The target is the transposase for an insertion sequence-like element from Pseudomonadota.

Target sequence: MSDFKWRHFQGEIILWAVRWYCRYGISYRDLEQMMGERGVPVDHSTIYRWVQKYAPEIEKRLRWHWRRPQSTSWRVDETYVKVRGQWTYLYRAVDKFGNTIDFYLSPTRNAKAAKRFLDKALNGLKDWEKPTVINTDKASTYGVAISELKAEGTCPGSLCTGRSNI

Starting binder: QLYLLNEVVVGGRTLPFPLPVPEPLSREEQEDTAREVRRDLLTLHRRFTGRRRGPELRVRPVRMVIISRREARRQIRAAFNAVADQ

All structures and changes in binding described here are predictions, not measurements.

## Trial 1

p.Glu23Arg/p.Asp32Phe/p.Arg47Ile greatly strengthens predicted binding. In binder helix 1, Ile47 trades arginine's salt bridge to target Glu12 for packing against target Glu12, Ile13 and Trp16, a largely nonpolar patch that plausibly suits it. The binder shifts and gains contacts with target Trp16 and Trp20. Binder Arg23 and Phe32 make little or no contact, though no mutation is tested alone. This variant becomes the current lead.

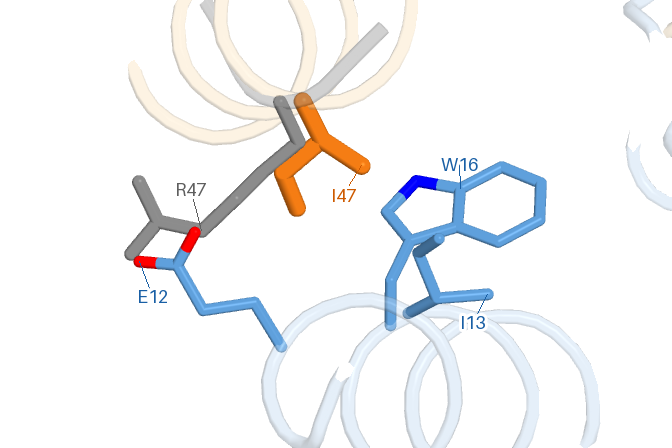
p.Arg47Ile beside target Glu12, Ile13 and Trp16, with the old side chain gray, the new one orange and target residues blue. Only one of the repeated predictions is pictured each time, with dashes for its possible hydrogen bonds; a bond that most other predictions lack is treated as absent in the text.

## Trial 2

With p.Arg23Pro/p.Phe80Tyr, affinity is expected to stay about level. In binder helix 2, Tyr80 keeps the ring's packing and adds a hydrogen bond to the backbone of target Met34, while loop residue Pro23 meets target Phe103. Binder Asp40 loses its salt bridge to target Arg23, so gains and losses may cancel. The current lead stands.

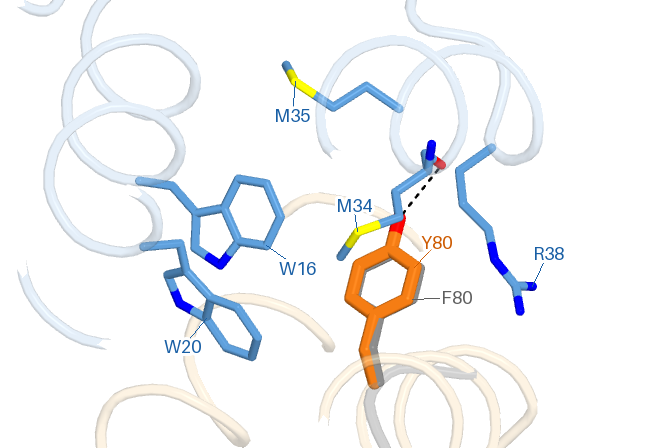
p.Phe80Tyr among target Trp16, Trp20, Met34 and Arg38.

## Trial 3

Following p.Phe32Met/p.Asn81Lys, the modelled complex shows essentially unchanged binding. Binder position 32 only grazes target His65 with either side chain. Lys81 replaces hydrogen bonds to target Arg38 with a nearby like charge, and the contacts do not establish why this is tolerated. Neither mutation is kept.

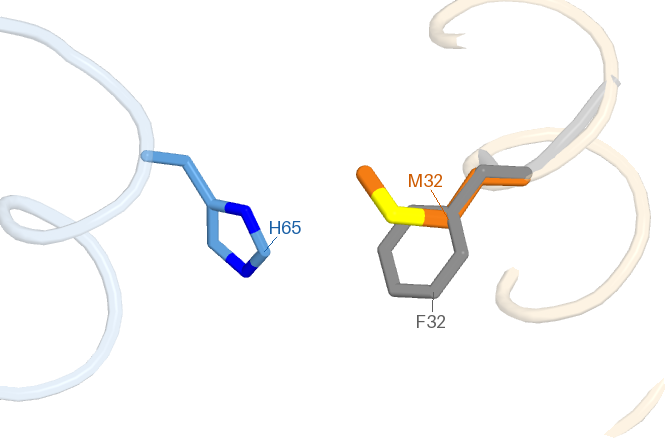
p.Phe32Met beside target His65.

## Trial 4

p.Leu19Phe/p.Glu28Arg/p.Thr33Ile/p.Asp85Asn leaves predicted binding about the same. On binder strand 2, Phe19 keeps its contact with target Tyr24 and also reaches target Arg23 and Trp66, while binder Arg28 and Ile33 stay peripheral. Asn85 swaps a salt bridge to target Arg38 for a hydrogen bond, perhaps offsetting the extra packing. The current lead is retained.

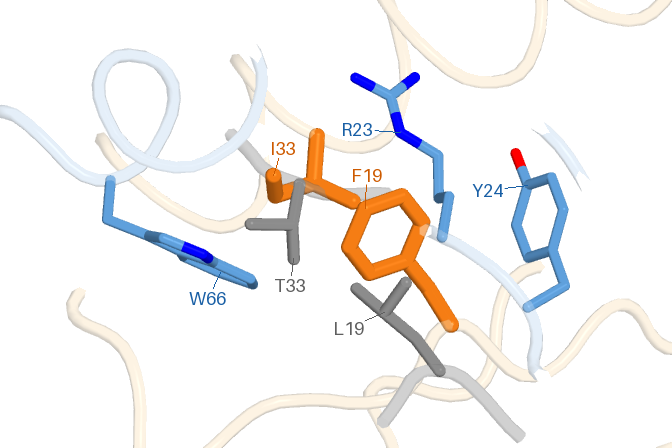
p.Leu19Phe/p.Thr33Ile near target Arg23, Tyr24 and Trp66.

## Trial 5

With p.Glu28Ile/p.Val37Asn/p.Phe48Val, affinity is predicted to fall sharply. Binder Phe48 in helix 1 spans target Trp16, Met35 and Arg38, whereas the smaller valine reaches only Arg38. Binder Asn37 gains hydrogen bonds to target Arg23 and Tyr24, and position 28 stays out of contact. Lost nonpolar packing may outweigh the new polar bonds, and the variant is dropped.

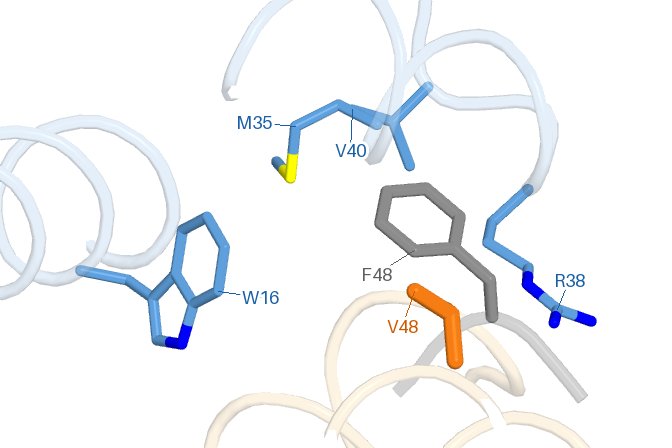
p.Phe48Val beside target Trp16, Met35, Arg38 and Val40.

## Trial 6

Following p.Val21Leu/p.Arg23Leu/p.Asp40Ala/p.Asp85Thr, the complex shows severely impaired predicted binding. The variant cannot be placed reliably, so only the old contacts offer clues. Binder Asp40 in helix 1 forms salt bridges to target Arg19 and Arg23 and a hydrogen bond to Tyr24, while binder Asp85 pairs with target Arg38. Losing these acids seems likelier to matter than the two loop mutations. Nothing is carried forward.

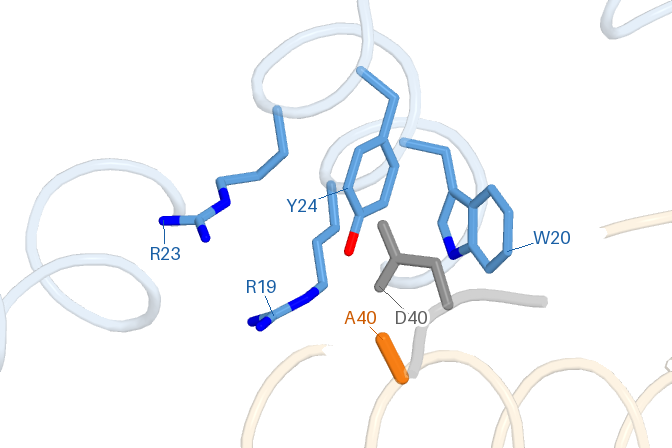
p.Asp40Ala with target Arg19, Trp20, Arg23 and Tyr24.

## Trial 7

p.Glu29Ser/p.Asp40Gly/p.Phe48Glu/p.Phe80His greatly weakens predicted binding, and no dependable pose emerges. Glycine removes the binder's Asp40 carboxylate and may loosen helix 1. Glu48 and His80 put polar groups where two phenyl rings cover the target's tryptophans and methionines. Any of these could account for the loss, and the current lead stands.

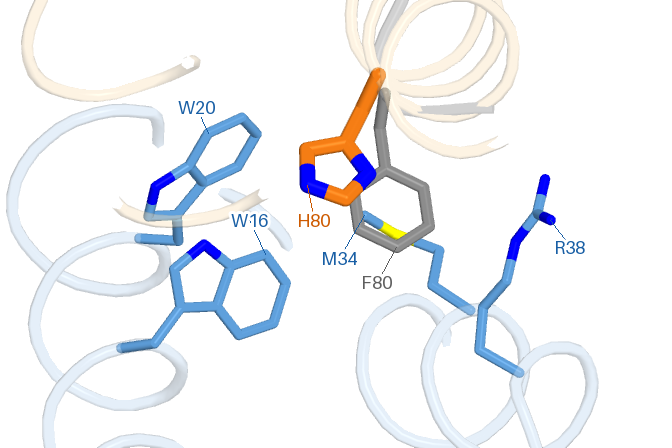
p.Phe80His with target Trp16, Trp20, Met34 and Arg38.

## Trial 8

With p.Leu41Val/p.Phe80Met/p.Asp85Arg, affinity is expected to drop steeply. Binder Val41 still touches target Trp20, and Met80 retains much of the old packing, though without a rigid ring. Arg85 turns a salt bridge with target Arg38 into a close pair of positive charges. Repulsion and looser packing may both contribute, and the variant is set aside.

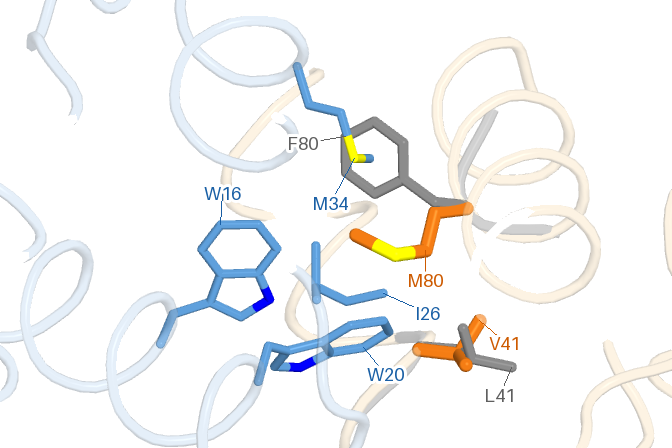
p.Leu41Val/p.Phe80Met near target Trp16, Trp20, Ile26 and Met34.

## Trial 9

Following p.Glu36Gly/p.Asp40Tyr/p.Leu44Tyr/p.Asp85Asn, predicted binding is much poorer, with no trustworthy placement. The binder loses both helix 1 acids that face target Arg19 and Arg23, and its Tyr44 may crowd target Trp16 and Trp20. Asn85 is tolerated in trial 4, which points toward helix 1 as the cause. None of the mutations is kept.

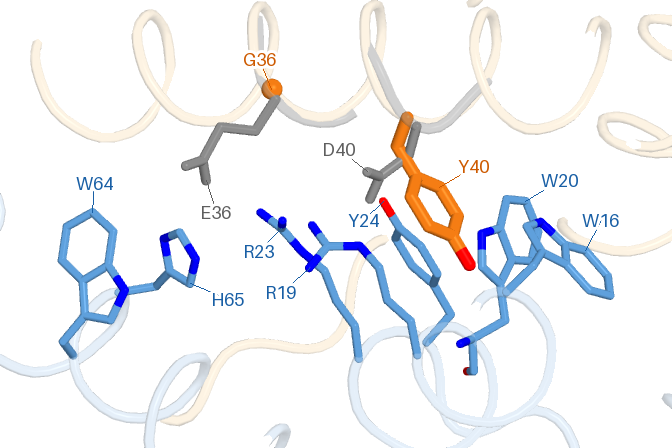
p.Glu36Gly/p.Asp40Tyr with target residues including Arg19, Arg23 and Tyr24.

## Trial 10

p.Pro24Met/p.Glu36Gln/p.Asp40Trp greatly weakens computed binding and leaves the pose uncertain. Binder Pro24 has no lasting contact to lose, but the other mutations again remove the charges opposite target Arg19 and Arg23. A large ring apparently cannot make up for those salt bridges. The current lead stays.

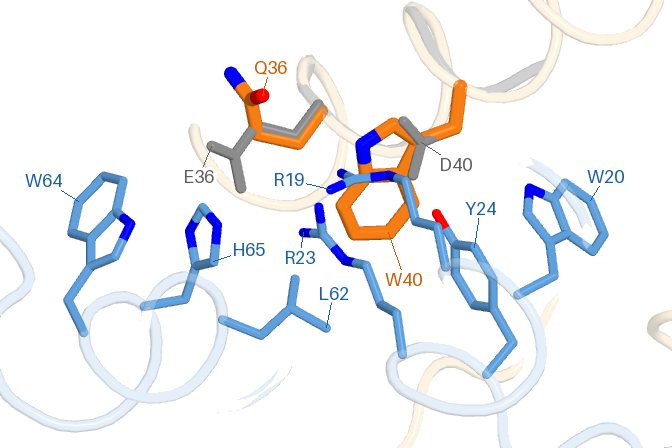
p.Glu36Gln/p.Asp40Trp with target residues including Arg19, Trp20, Arg23 and Tyr24.

## Trial 11

With p.Glu36Asp/p.Asn81Tyr, affinity is predicted to decrease. Binder Asp36 keeps the charge and pairs with both target Arg19 and Arg23. Tyr81 gives up hydrogen bonds to target Arg38 to lie against target Met34 and Glu37. The binder shifts and sheds packing on target Trp16 and Trp20, which may explain the decline. Neither mutation is kept.

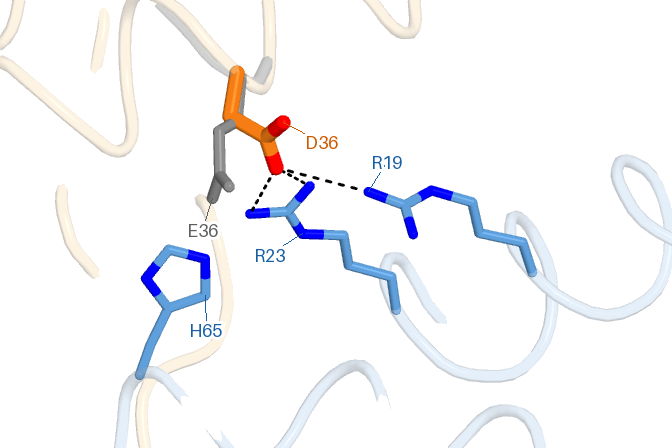
p.Glu36Asp beside target Arg19, Arg23 and His65.

## Trial 12

Following p.Leu19Val/p.Phe32Trp/p.Leu41Phe/p.Phe80Tyr, the modelled complex shows improved binding. Binder Phe41 brings an aromatic ring to target Trp20, and Tyr80 again hydrogen-bonds to the backbone of target Met34. Val19 still meets target Tyr24, while Trp32 makes no stable contact in this model. Since Tyr80 comes with no net gain in trial 2, Phe41 is a plausible but unproven contributor. All four mutations enter the current lead.

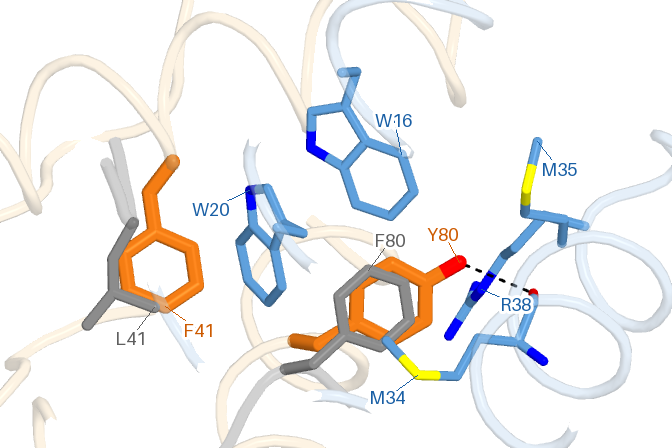
p.Leu41Phe/p.Phe80Tyr among target Trp16, Trp20, Met34 and Arg38.

## Trial 13

p.Phe48Val/p.Tyr80Val weakens predicted binding. Binder Val48 loses target Trp16, Met35 and Val40, while Val80 loses target Trp16, Arg38 and the backbone hydrogen bond. Valine seems too short to cover this surface as the rings do, so the current lead keeps both aromatics.

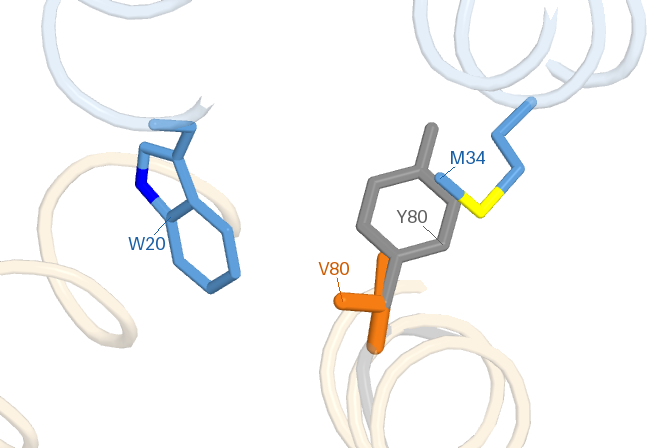
p.Tyr80Val beside target Trp20 and Met34.

## Trial 14

With p.Leu44Ser/p.Ala84Val, affinity is expected to increase. Binder Leu44 rests on target Trp16 and Trp20, whereas serine touches only Trp16 but adds a hydrogen bond to it. In helix 2, Val84 offers target Arg38 more nonpolar surface than alanine does. Either could supply the gain, and both join the current lead.

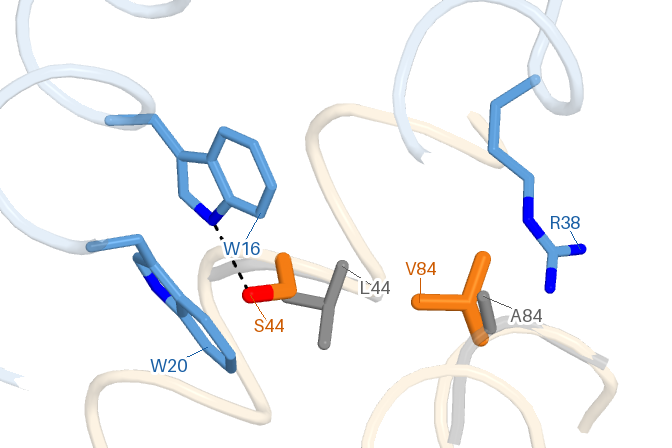
p.Leu44Ser/p.Ala84Val near target Trp16, Trp20 and Arg38.

## Trial 15

Following p.Leu2His/p.Val37Thr/p.Arg46Lys/p.Val84Leu, the modelled complex shows much weaker binding. Binder Thr37 only brushes target Tyr24, where valine packs against it, and Lys46 loses arginine's salt bridge to target Glu12. Leu84 still meets target Arg38, His2 stays out of contact, and binder Ile76 leaves target Trp20. These losses may add up, though none clearly explains so large a drop. The variant is discarded.

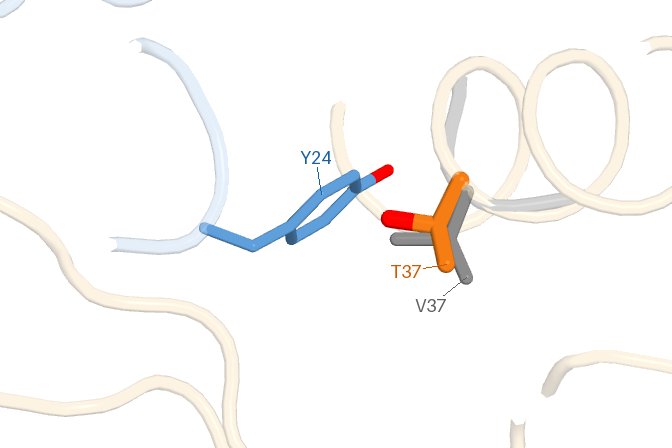
p.Val37Thr beside target Tyr24.

## Trial 16

p.Trp32Glu/p.Asp85Ser leaves predicted binding roughly unchanged. In the current lead, Trp32 lies against target Trp64 and His65, and Asp85 pairs with target Arg38. Both interactions disappear, suggesting that they are dispensable, although a new hydrogen bond from binder Arg23 to the backbone of target Thr100 may compensate. Neither mutation is adopted.

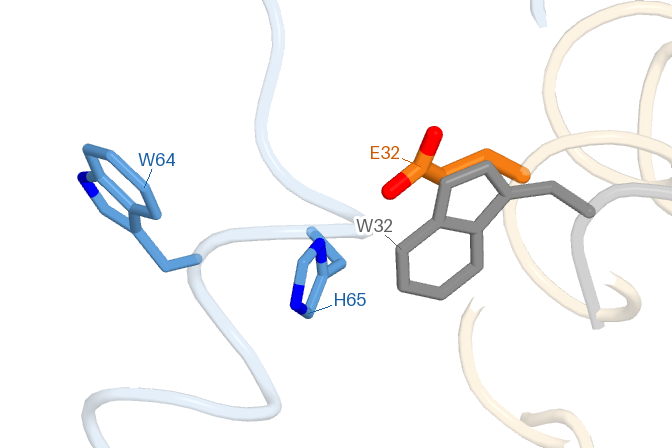
p.Trp32Glu beside target Trp64 and His65.

## Trial 17

With p.Arg46Val/p.Ile47Lys/p.Arg73Pro/p.Asp85Glu, affinity is predicted to fall heavily, and no reliable pose results. Binder Val46 cannot form a salt bridge to target Glu12, and Lys47 returns a charge to the patch around target Ile13 and Trp16. Pro73 cannot donate arginine's hydrogen bond to the backbone of target Gly25 and may distort helix 2. Glu85 preserves its charge and is the least likely cause. The current lead stands.

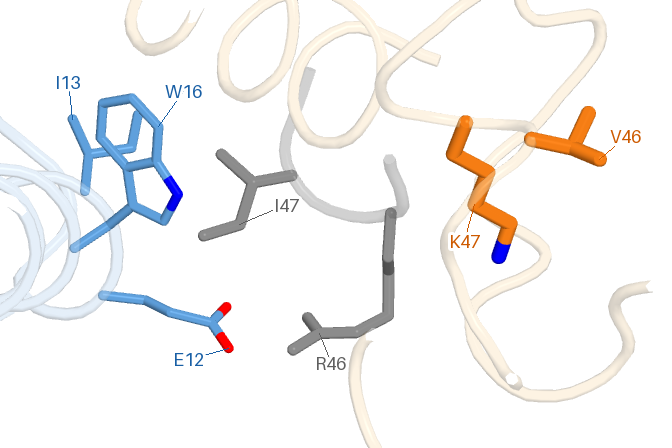
p.Arg46Val/p.Ile47Lys with target Glu12, Ile13 and Trp16.

## What the predictions favor

The best-ranked design carries the mutations of trials 1, 12 and 14, and is predicted to bind far better than the start, with a confidently modelled interface.

Final binder: QLYLLNEVVVGGRTLPFPVPVPRPLSREEQEWTAREVRRDFLTSHRIFTGRRRGPELRVRPVRMVIISRREARRQIRAAYNAVVDQ

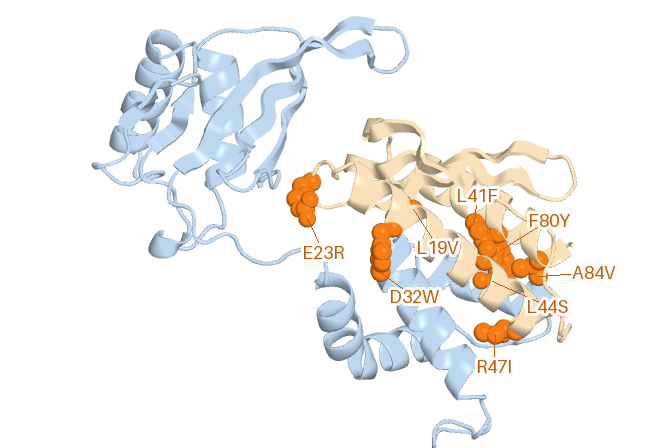
The final complex, with the target pale blue, the binder pale orange and side chains that differ from the start as orange spheres.

The predictions favor nonpolar cover around target Trp16, Trp20 and Met34: isoleucine at binder position 47, aromatic rings at 48 and 80, and possibly another at 41. Small hydrogen-bonding Ser44 fits here too, judged together with Val84. Binder Phe17, Val19, Pro20 and Val37 extend the packing to target Tyr24.

Around this core, they favor acids at binder positions 36 and 40 facing target Arg19 and Arg23, and probably arginine at 46 facing target Glu12. Every variant lacking Asp40 ranks far lower, although each carries other mutations. Binder positions 23, 32 and 85 are more forgiving.

The changes to avoid, all inferred from combined mutations, are removing the acids at 36 and 40, putting small or charged side chains in place of the core's nonpolar ones, setting Arg85 against target Arg38, and introducing glycine or proline into the contact helices.